# A nanobody against a mannose-6-phosphate isomerase domain

The starting design is a nanobody that lies across strands and neighbouring loops of its target, a bacterial mannose-6-phosphate isomerase type II C-terminal domain-containing protein. All structures and binding effects here are inferred by computation, not observed.

Target: MMNKIQKPWGHEEIWAQTSNYVGKILVINKGHQLSYQYHQKKEETILVLEGLLEVEFEKSGKREKKILKPGNTFHNPPLQKHRFTALENCRLVEVSTPHLDDVIRLEDNYGRTAE

Starting nanobody: QVQLVESGGGLVQPGGSLRLSCAASGSLSDLLLVGWYRQAPGKQRELVAHITRGGTTNYADSVKGRFTISRDNAKNTVYLQMNSLKPEDTAVYYCNEATGVYSVSGKVLGDPYDSWGQGTQVTVSS

Modelled complex:
């Protein structure tokens, strides 16, 4: 049974959780985006199941963008600044280390940057 | 393997309009995302606008309010309507599937082996 967590951009469904890893489905509504953010310890990889996802990320001090189709993946090691924007309704699979509360938000369209 | 061919460029006065066409050789519905790009002499190619198969559009800041991207699946064509043209819009315009890597400002940073058509020249001059 999946644990569903509502978000301003859609929702998350936790389908696996152990002391060693977490598996989530992210459902991102068309035209919505996550925060521009990073993790101090959490490492994650996402796989696009449905939709078109724009990933904004930092590389060598510069902010770049990439568009991912179904079947594409994106890896966020610790400290990797990133943001996901749904160009169409998206479903993503995320696998990660078990650091569920490890989020530092740098920019947020929904007012969540205050800690 | 859908080929995209650009047309509709030309010479136009500042303030004028042009409509560019991006004709697909196969089914346009096989492409999830199509973009219009441009490259001025001596500059990097940059994204101008893109449109998803579902009709969602996005525009570079420099063209917002002046350019409109659209797609017509019956005609197998993506259009770029360019209004209020300025001399800085002078460039070769290309259409392509919009899945590469780009800067926040829209500069194309993609693989040097990316396939681009011949493009269509737009010249805005008095």
């Amino acid at each position: 049974m999946m644990n569903k967590i509502q978000k301003p951009w859609g929702h998350e469904e936790i389908w696996a959780q152990t002391s060693n890893y977490v598996g989530k489905i992210l459902v991102i509504n068309k035209g919505h985006q996550l925060s521009y953010q990073y993790h101090q310890k959490k490492e994650e990889t996402i796989l696009v199941l449905e939709g078109l996802l724009e990933v904004e990320f930092e590389k060598s001090g510069k902010r770049e963008k990439k568009i991912l189709k179904p079947g594409n993946t994106f890896h966020n090691p610790p400290l990797q600044k990133h943001r996901f924007t749904a160009l169409e309704n998206c479903r993503l699979v995320e696998v990660s280390t078990p650091h569920l509360d490890d989020v530092i938000r740098l920019e947020d369209n929904y007012g969540r940057t205050a800690e | 393997q859908v080929q995209l061919v650009e047309s509709g460029g030309g010479l136009v006065q500042p303030g004028g309009s042009l409509r560019l066409s991006c004709a697909a050789s196969g089914s346009l519905s096989d492409l999830l995302l199509v973009g219009w790009y441009r490259q001025a002499p001596g500059k990097q190619r940059e994204l101008v606008a893109h449109i998803t198969r579902g009709g969602t559009t996005n525009y570079a800041d420099s063209v917002k309010g002046r350019f409109t991207i659209s797609r017509d699946n019956a005609k197998n064509t993506v259009y770029l309507q360019m209004n209020s043209l300025k001399p800085e819009d002078t460039a070769v315009y290309y259409c392509n599937e919009a899945t590469g890597v780009y800067s926040v400002s829209g500069k194309v940073l993609g693989d040097p082996y990316d396939s681009w058509g011949q493009g269509t020249q737009v010249t805005v001059s008095s």

Numbering is sequential along each chain, not by an antibody scheme. In CDR1, L32 and L33 rest on target L52, I67 and K69. In CDR2, T52 and T56 hydrogen-bond to target E88. CDR3 follows the target strand from R63 to I67, with Y102 pairing backbone to backbone with target K65, while E97 forms a salt bridge to target K69.

Every mutation is in the nanobody, and each variant is compared with the reference, the best design so far.

## CDR3 along the strand, CDR2 at the loops

T99 grazes target I67, and G100 lies lightly against target K65, K66 and I67. Is T99V/G100M predicted to bind at least as well as the reference? No, it falls short, and no reliable pose emerges. Methionine may crowd the strand where glycine fitted, though the loss of threonine's hydroxyl could also matter.

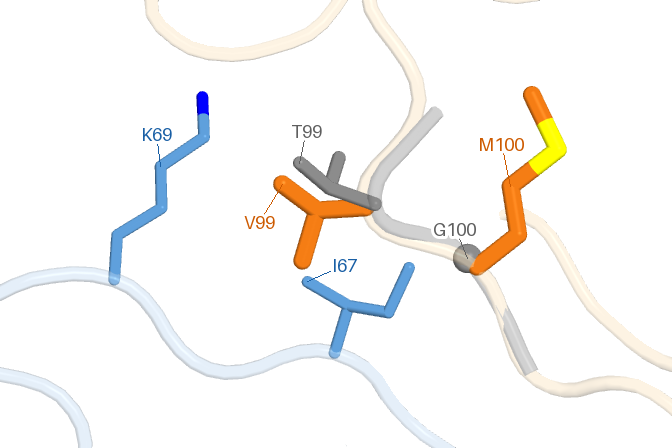
T99V/G100M near target I67 and K69, with old side chains gray, new ones orange and target residues blue. In every panel, a dashed line is a polar contact in that particular model; some don't hold up in repeat predictions, and the text doesn't count them.

L33 rests on target I67, G54 skims target K30 and E88, and T56 hydrogen-bonds to both of those. How does L33F/G54K/T56Y fare? Predicted binding is severely impaired, and the nanobody has no dependable placement. All the new side chains are larger, and tyrosine probably cannot put its hydroxyl where threonine did, but the blame cannot be divided.

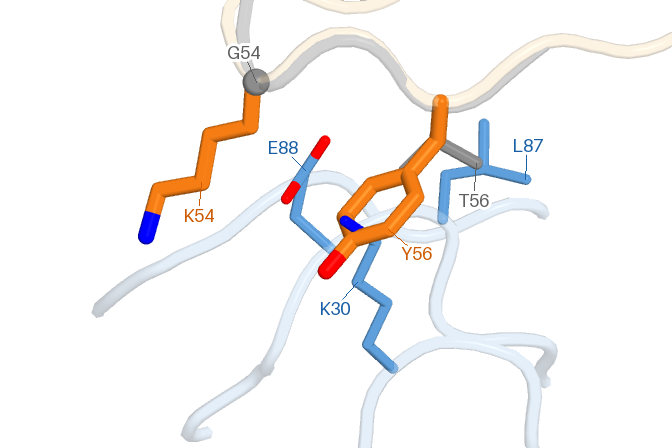
G54K and T56Y, overlaid on the earlier pose, near target K30, L87 and E88.

G55 only brushes target E88. Y102, besides its backbone pairing, hydrogen-bonds to target E54 and lies against target K65 and I67. Is G55A/Y102S enhancing, neutral or detrimental for predicted affinity? Strongly detrimental, with the pose left uncertain. Serine keeps a hydroxyl but lacks the ring's reach and surface, and alanine may separately strain the CDR2 turn.

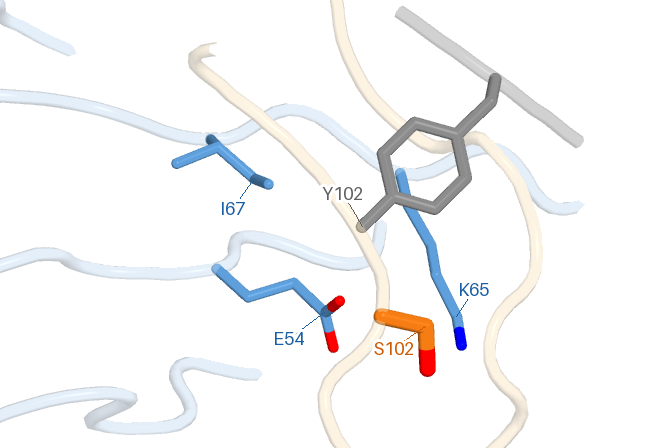
Y102S, overlaid on the earlier pose, near target E54, K65 and I67.

T52 touches target L52 and E88 and hydrogen-bonds to the latter, while T99 grazes target I67. Suppose we introduce T52R/T99S: what happens to binding? It is predicted to weaken, and no convincing pose is found. Arginine beside a glutamate sounds attractive, but it may be too long for a spot that threonine already reaches. The serine's share is unknown.

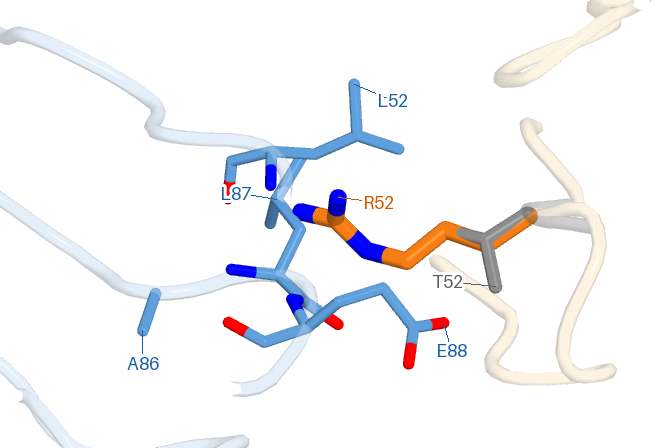
T52R, overlaid on the earlier pose, near target L52, L87 and E88.

T52G/S103V changes that same threonine, along with a serine in faint contact with target R63 and E64. Does it match the reference in predicted binding? No, it falls far short and has no settled pose. Glycine offers neither a hydroxyl for target E88 nor a methyl for target L52, a plausible cost, although the valine may contribute.

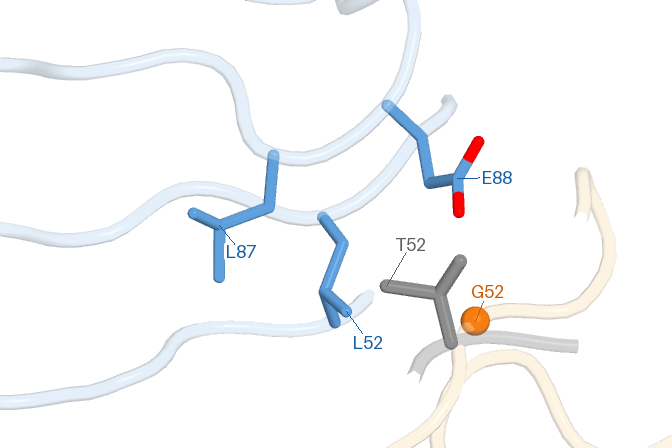
T52G near target L52, L87 and E88.

## The hydrophobic patch and its charged rim

L33 sits on target I67, which A98 scarcely reaches, and V101 lies against target E64 and K66. What does L33I/A98P/V101R do? Predicted binding improves, and this variant becomes the reference.

I33 now meets target L52, while P98 takes over the contact with target I67. R101 lies against target F57 and forms a salt bridge with target E64, despite the like charge of target K59 nearby. Elsewhere, L32 gains contact with target P70, and E97 nestles against target K69. Closer packing and the new charge pair probably help, but no single mutation can claim the gain.

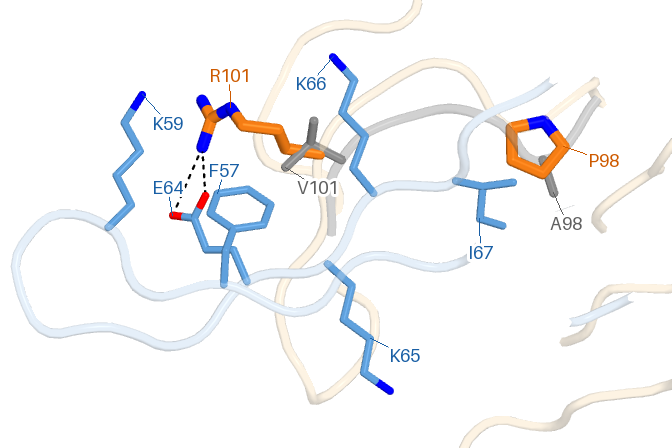
A98P and V101R near target F57, K59, E64 and I67.

H50 makes only glancing contact with target I67 and L87. Would you class H50V as enhancing, neutral or detrimental? The prediction is strongly detrimental, with no trustworthy pose. Such slight contacts do not explain the loss; histidine may instead support the surrounding nanobody loops.

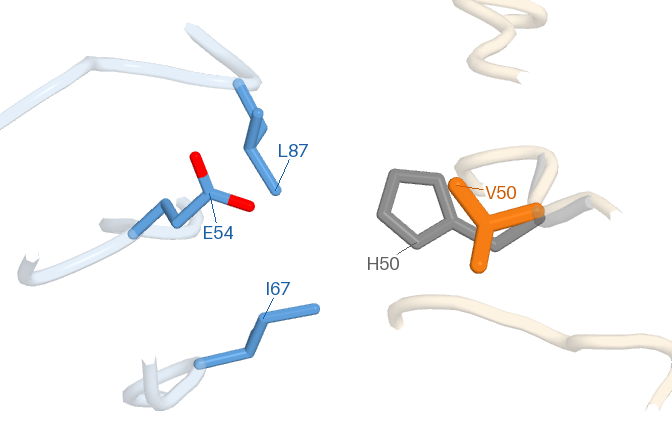
H50V, overlaid on the earlier pose, near target E54, I67 and L87.

I33 and T52 both touch target L52, T52 hydrogen-bonds to target E88, and G55 brushes that glutamate. What if we make I33Y/T52D/G55A? Binding is expected to weaken sharply, and the placement becomes unreliable. Aspartate would put a negative charge beside target E88, and tyrosine may overfill the patch, but neither is tested alone.

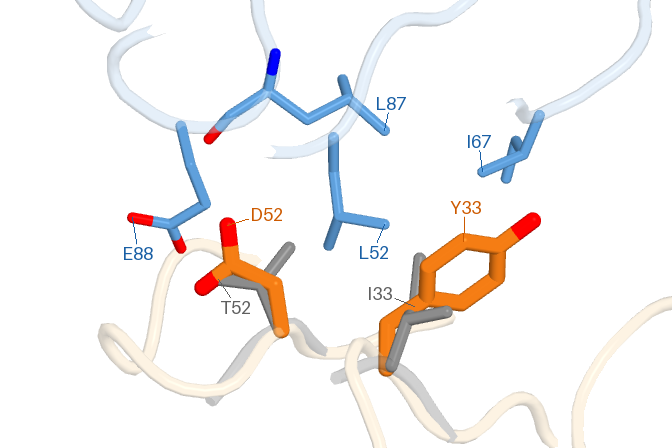
I33Y and T52D, overlaid on the earlier pose, near target L52, I67 and E88.

L32 covers target L52, K69 and P70, and T99 now just reaches target K66. Does L32I/T99R clear the bar set by the reference? No, its predicted binding is far poorer, without a credible pose. Isoleucine branches closer to the backbone and may fit less well, while arginine would bring positive charge toward a lysine.

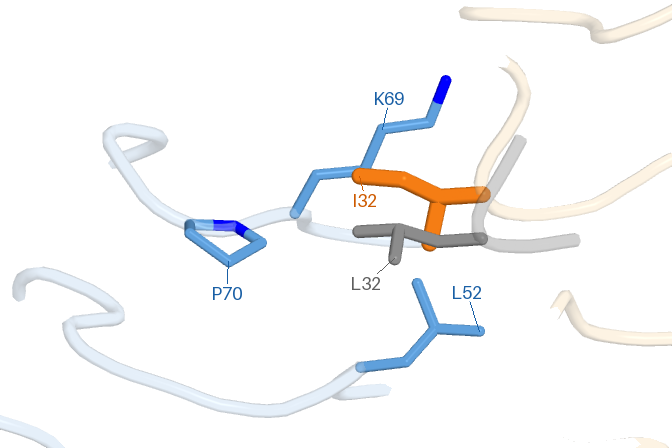
L32I near target L52, K69 and P70.

I33 rests on target L52. How would you describe the effect of I33M alone? Predicted binding is impaired. Methionine keeps that contact and adds target I67, but E97 no longer lies snugly against target K69. A longer, more flexible side chain may disturb its neighbours, so touching more of the target need not help.

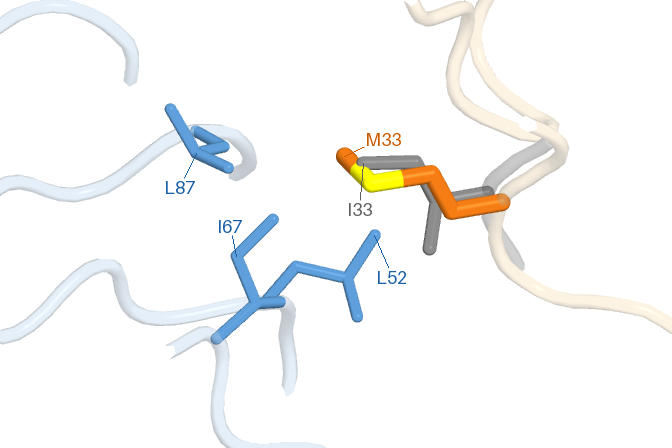
I33M near target L52, I67 and L87.

Next door, L32 spans target L52, K69 and P70. Is L32Y enhancing, neutral or detrimental? It enhances predicted affinity and becomes the reference. The tyrosine lies against target K69 and P70. An aromatic face suits a proline ring and the hydrocarbon stem of a lysine, which probably explains the gain, and its hydroxyl can tolerate an exposed edge.

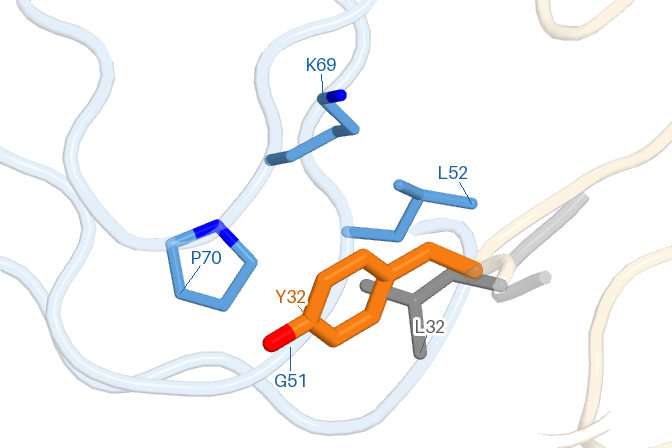
L32Y near target L52, K69 and P70.

## Along CDR3 and across to CDR1

L109 leans on target E64. Suppose L109Y is introduced: how does binding respond? It is predicted to weaken greatly, and no clear pose remains. Target E64 is also the partner of nanobody R101, so a bulky ring might disturb that pairing or the shape of CDR3.

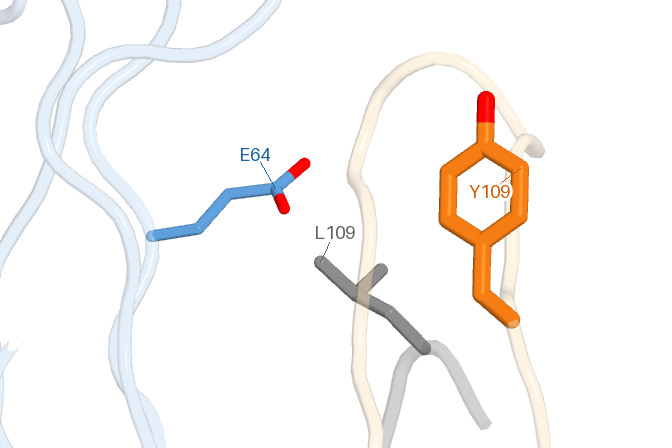
L109Y, overlaid on the earlier pose, near target E64.

Y32 lies on target K69 and P70, and Y102 bonds to target E54 and K65 while covering K65 through I67. In this reference, D111 forms a salt bridge with target K66. Does Y32I/Y102D/D111K hold its own? No, it is predicted to fall far short, and its pose is unresolved. Both rings are gone, and attraction could turn to repulsion at target E54 and K66. Any of these might suffice.

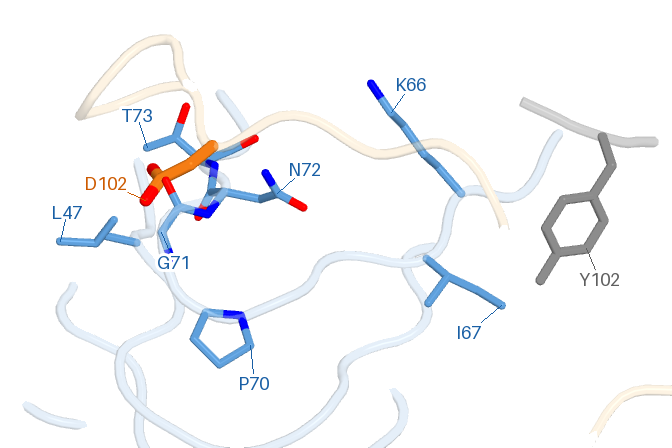
Y102D, overlaid on the earlier pose, with target K66, I67 and P70 among the residues drawn.

T52 hydrogen-bonds to target E88 beside target L52, and Y102 to target E54 beside the strand. What is the outcome of T52Y/Y102W? Modelled binding is badly impaired, with no firm placement. Tryptophan remains aromatic but lacks the hydroxyl, while tyrosine is much larger than threonine. Both hydrogen bonds may depend on side-chain shape, though the effects cannot be separated.

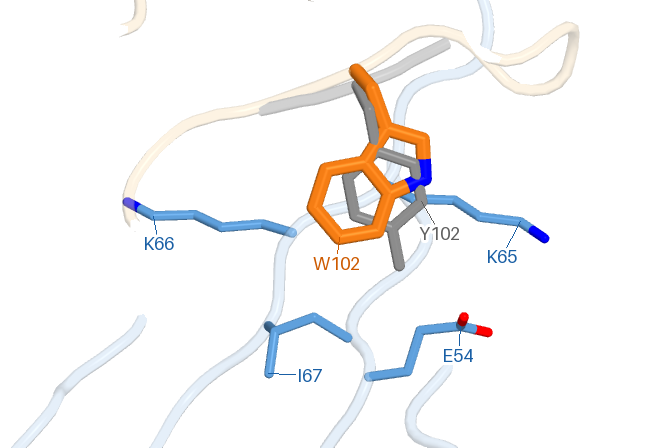
Y102W near target E54, K65, K66 and I67.

I33 touches target L52, and V104 touches target R63. Does I33Q/V104Q enhance predicted affinity, leave it alone or harm it? It does great harm.

Both glutamines keep the old contacts, and Q33 adds target I67. T56 even gains a hydrogen bond to the backbone of target L87, and R101 comes against target K59. However, P98 loses target I67 and Y102 loses target K66. Burying a polar amide in the hydrophobic patch may be costly, and CDR3 seems to sit less snugly, but either mutation could be responsible.

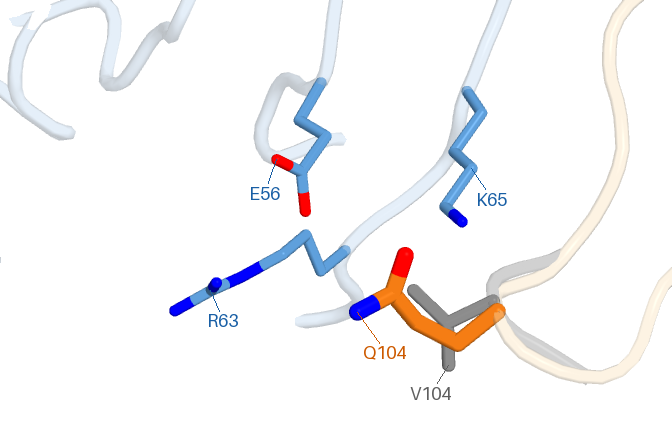
V104Q near target E56, R63 and K65.

P112 and D114, late in CDR3, have no lasting contact with the target. What would happen with P112G/D114G? Binding is predicted to improve, making this the reference. Neither glycine holds a contact either, so the interface offers no direct explanation. A freer backbone might let the rest of the loop settle better.

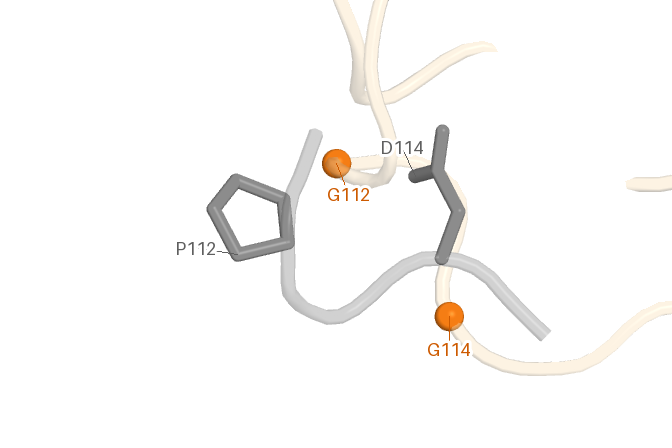
P112G/D114G, with the old binder overlaid on the new pose and no target residue close enough to draw.

In this reference, Y32 touches target L52 as well as K69 and P70. Is Y32R predicted to do at least as well? No, it falls far short, and no reliable pose is found. Arginine probably fails to replace the ring's hydrophobic face, and it brings positive charge close to target K69.

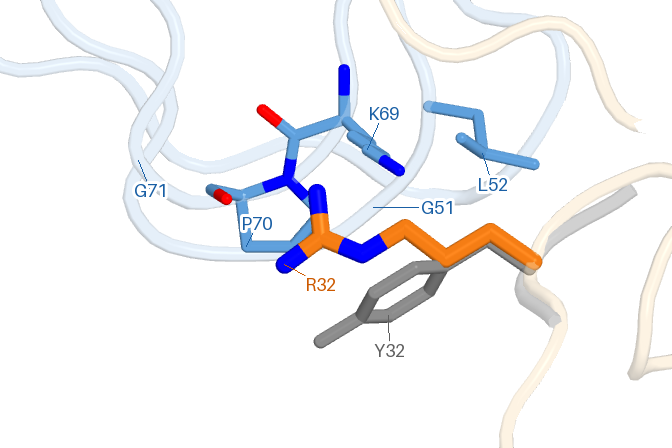
Y32R, overlaid on the earlier pose, near target L52, K69 and P70.

## What this target wants

The best design carries L32Y/L33I/A98P/V101R/P112G/D114G. Its predicted binding is far better than that of the start, and its interface is modelled with confidence.

Final nanobody: QVQLVESGGGLVQPGGSLRLSCAASGSLSDLYIVGWYRQAPGKQRELVAHITRGGTTNYADSVKGRFTISRDNAKNTVYLQMNSLKPEDTAVYYCNEPTGRYSVSGKVLGDGYGSWGQGTQVTVSS

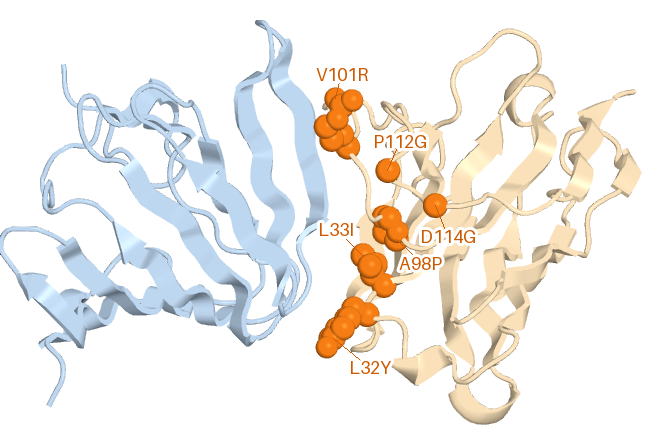
The final complex, with the target pale blue, the nanobody pale orange and side chains that differ from the start as orange spheres.

Over target L52, K69 and P70, the predictions favor tyrosine at nanobody position 32, with E97 supplying the opposite charge to target K69. Position 33 appears to need a compact hydrophobic side chain such as isoleucine. In CDR2, they favor keeping the small, hydroxyl-bearing T52 and T56 against target E88, although these were only changed alongside other residues.

Along the strand, the favored design has P98 on target I67, R101 paired with target E64, and Y102 bonding to target E54 and the backbone of target K65. V104 and L109 add modest hydrophobic contacts, and glycines at 112 and 114 are favored as a pair, away from the interface.

The predictions argue against positive charge at 32, methionine at 33, a ring at 109 and valine in place of H50. With less certainty, because the mutations came in groups, they also discourage aromatic or polar residues at 33 and replacing T52 or Y102.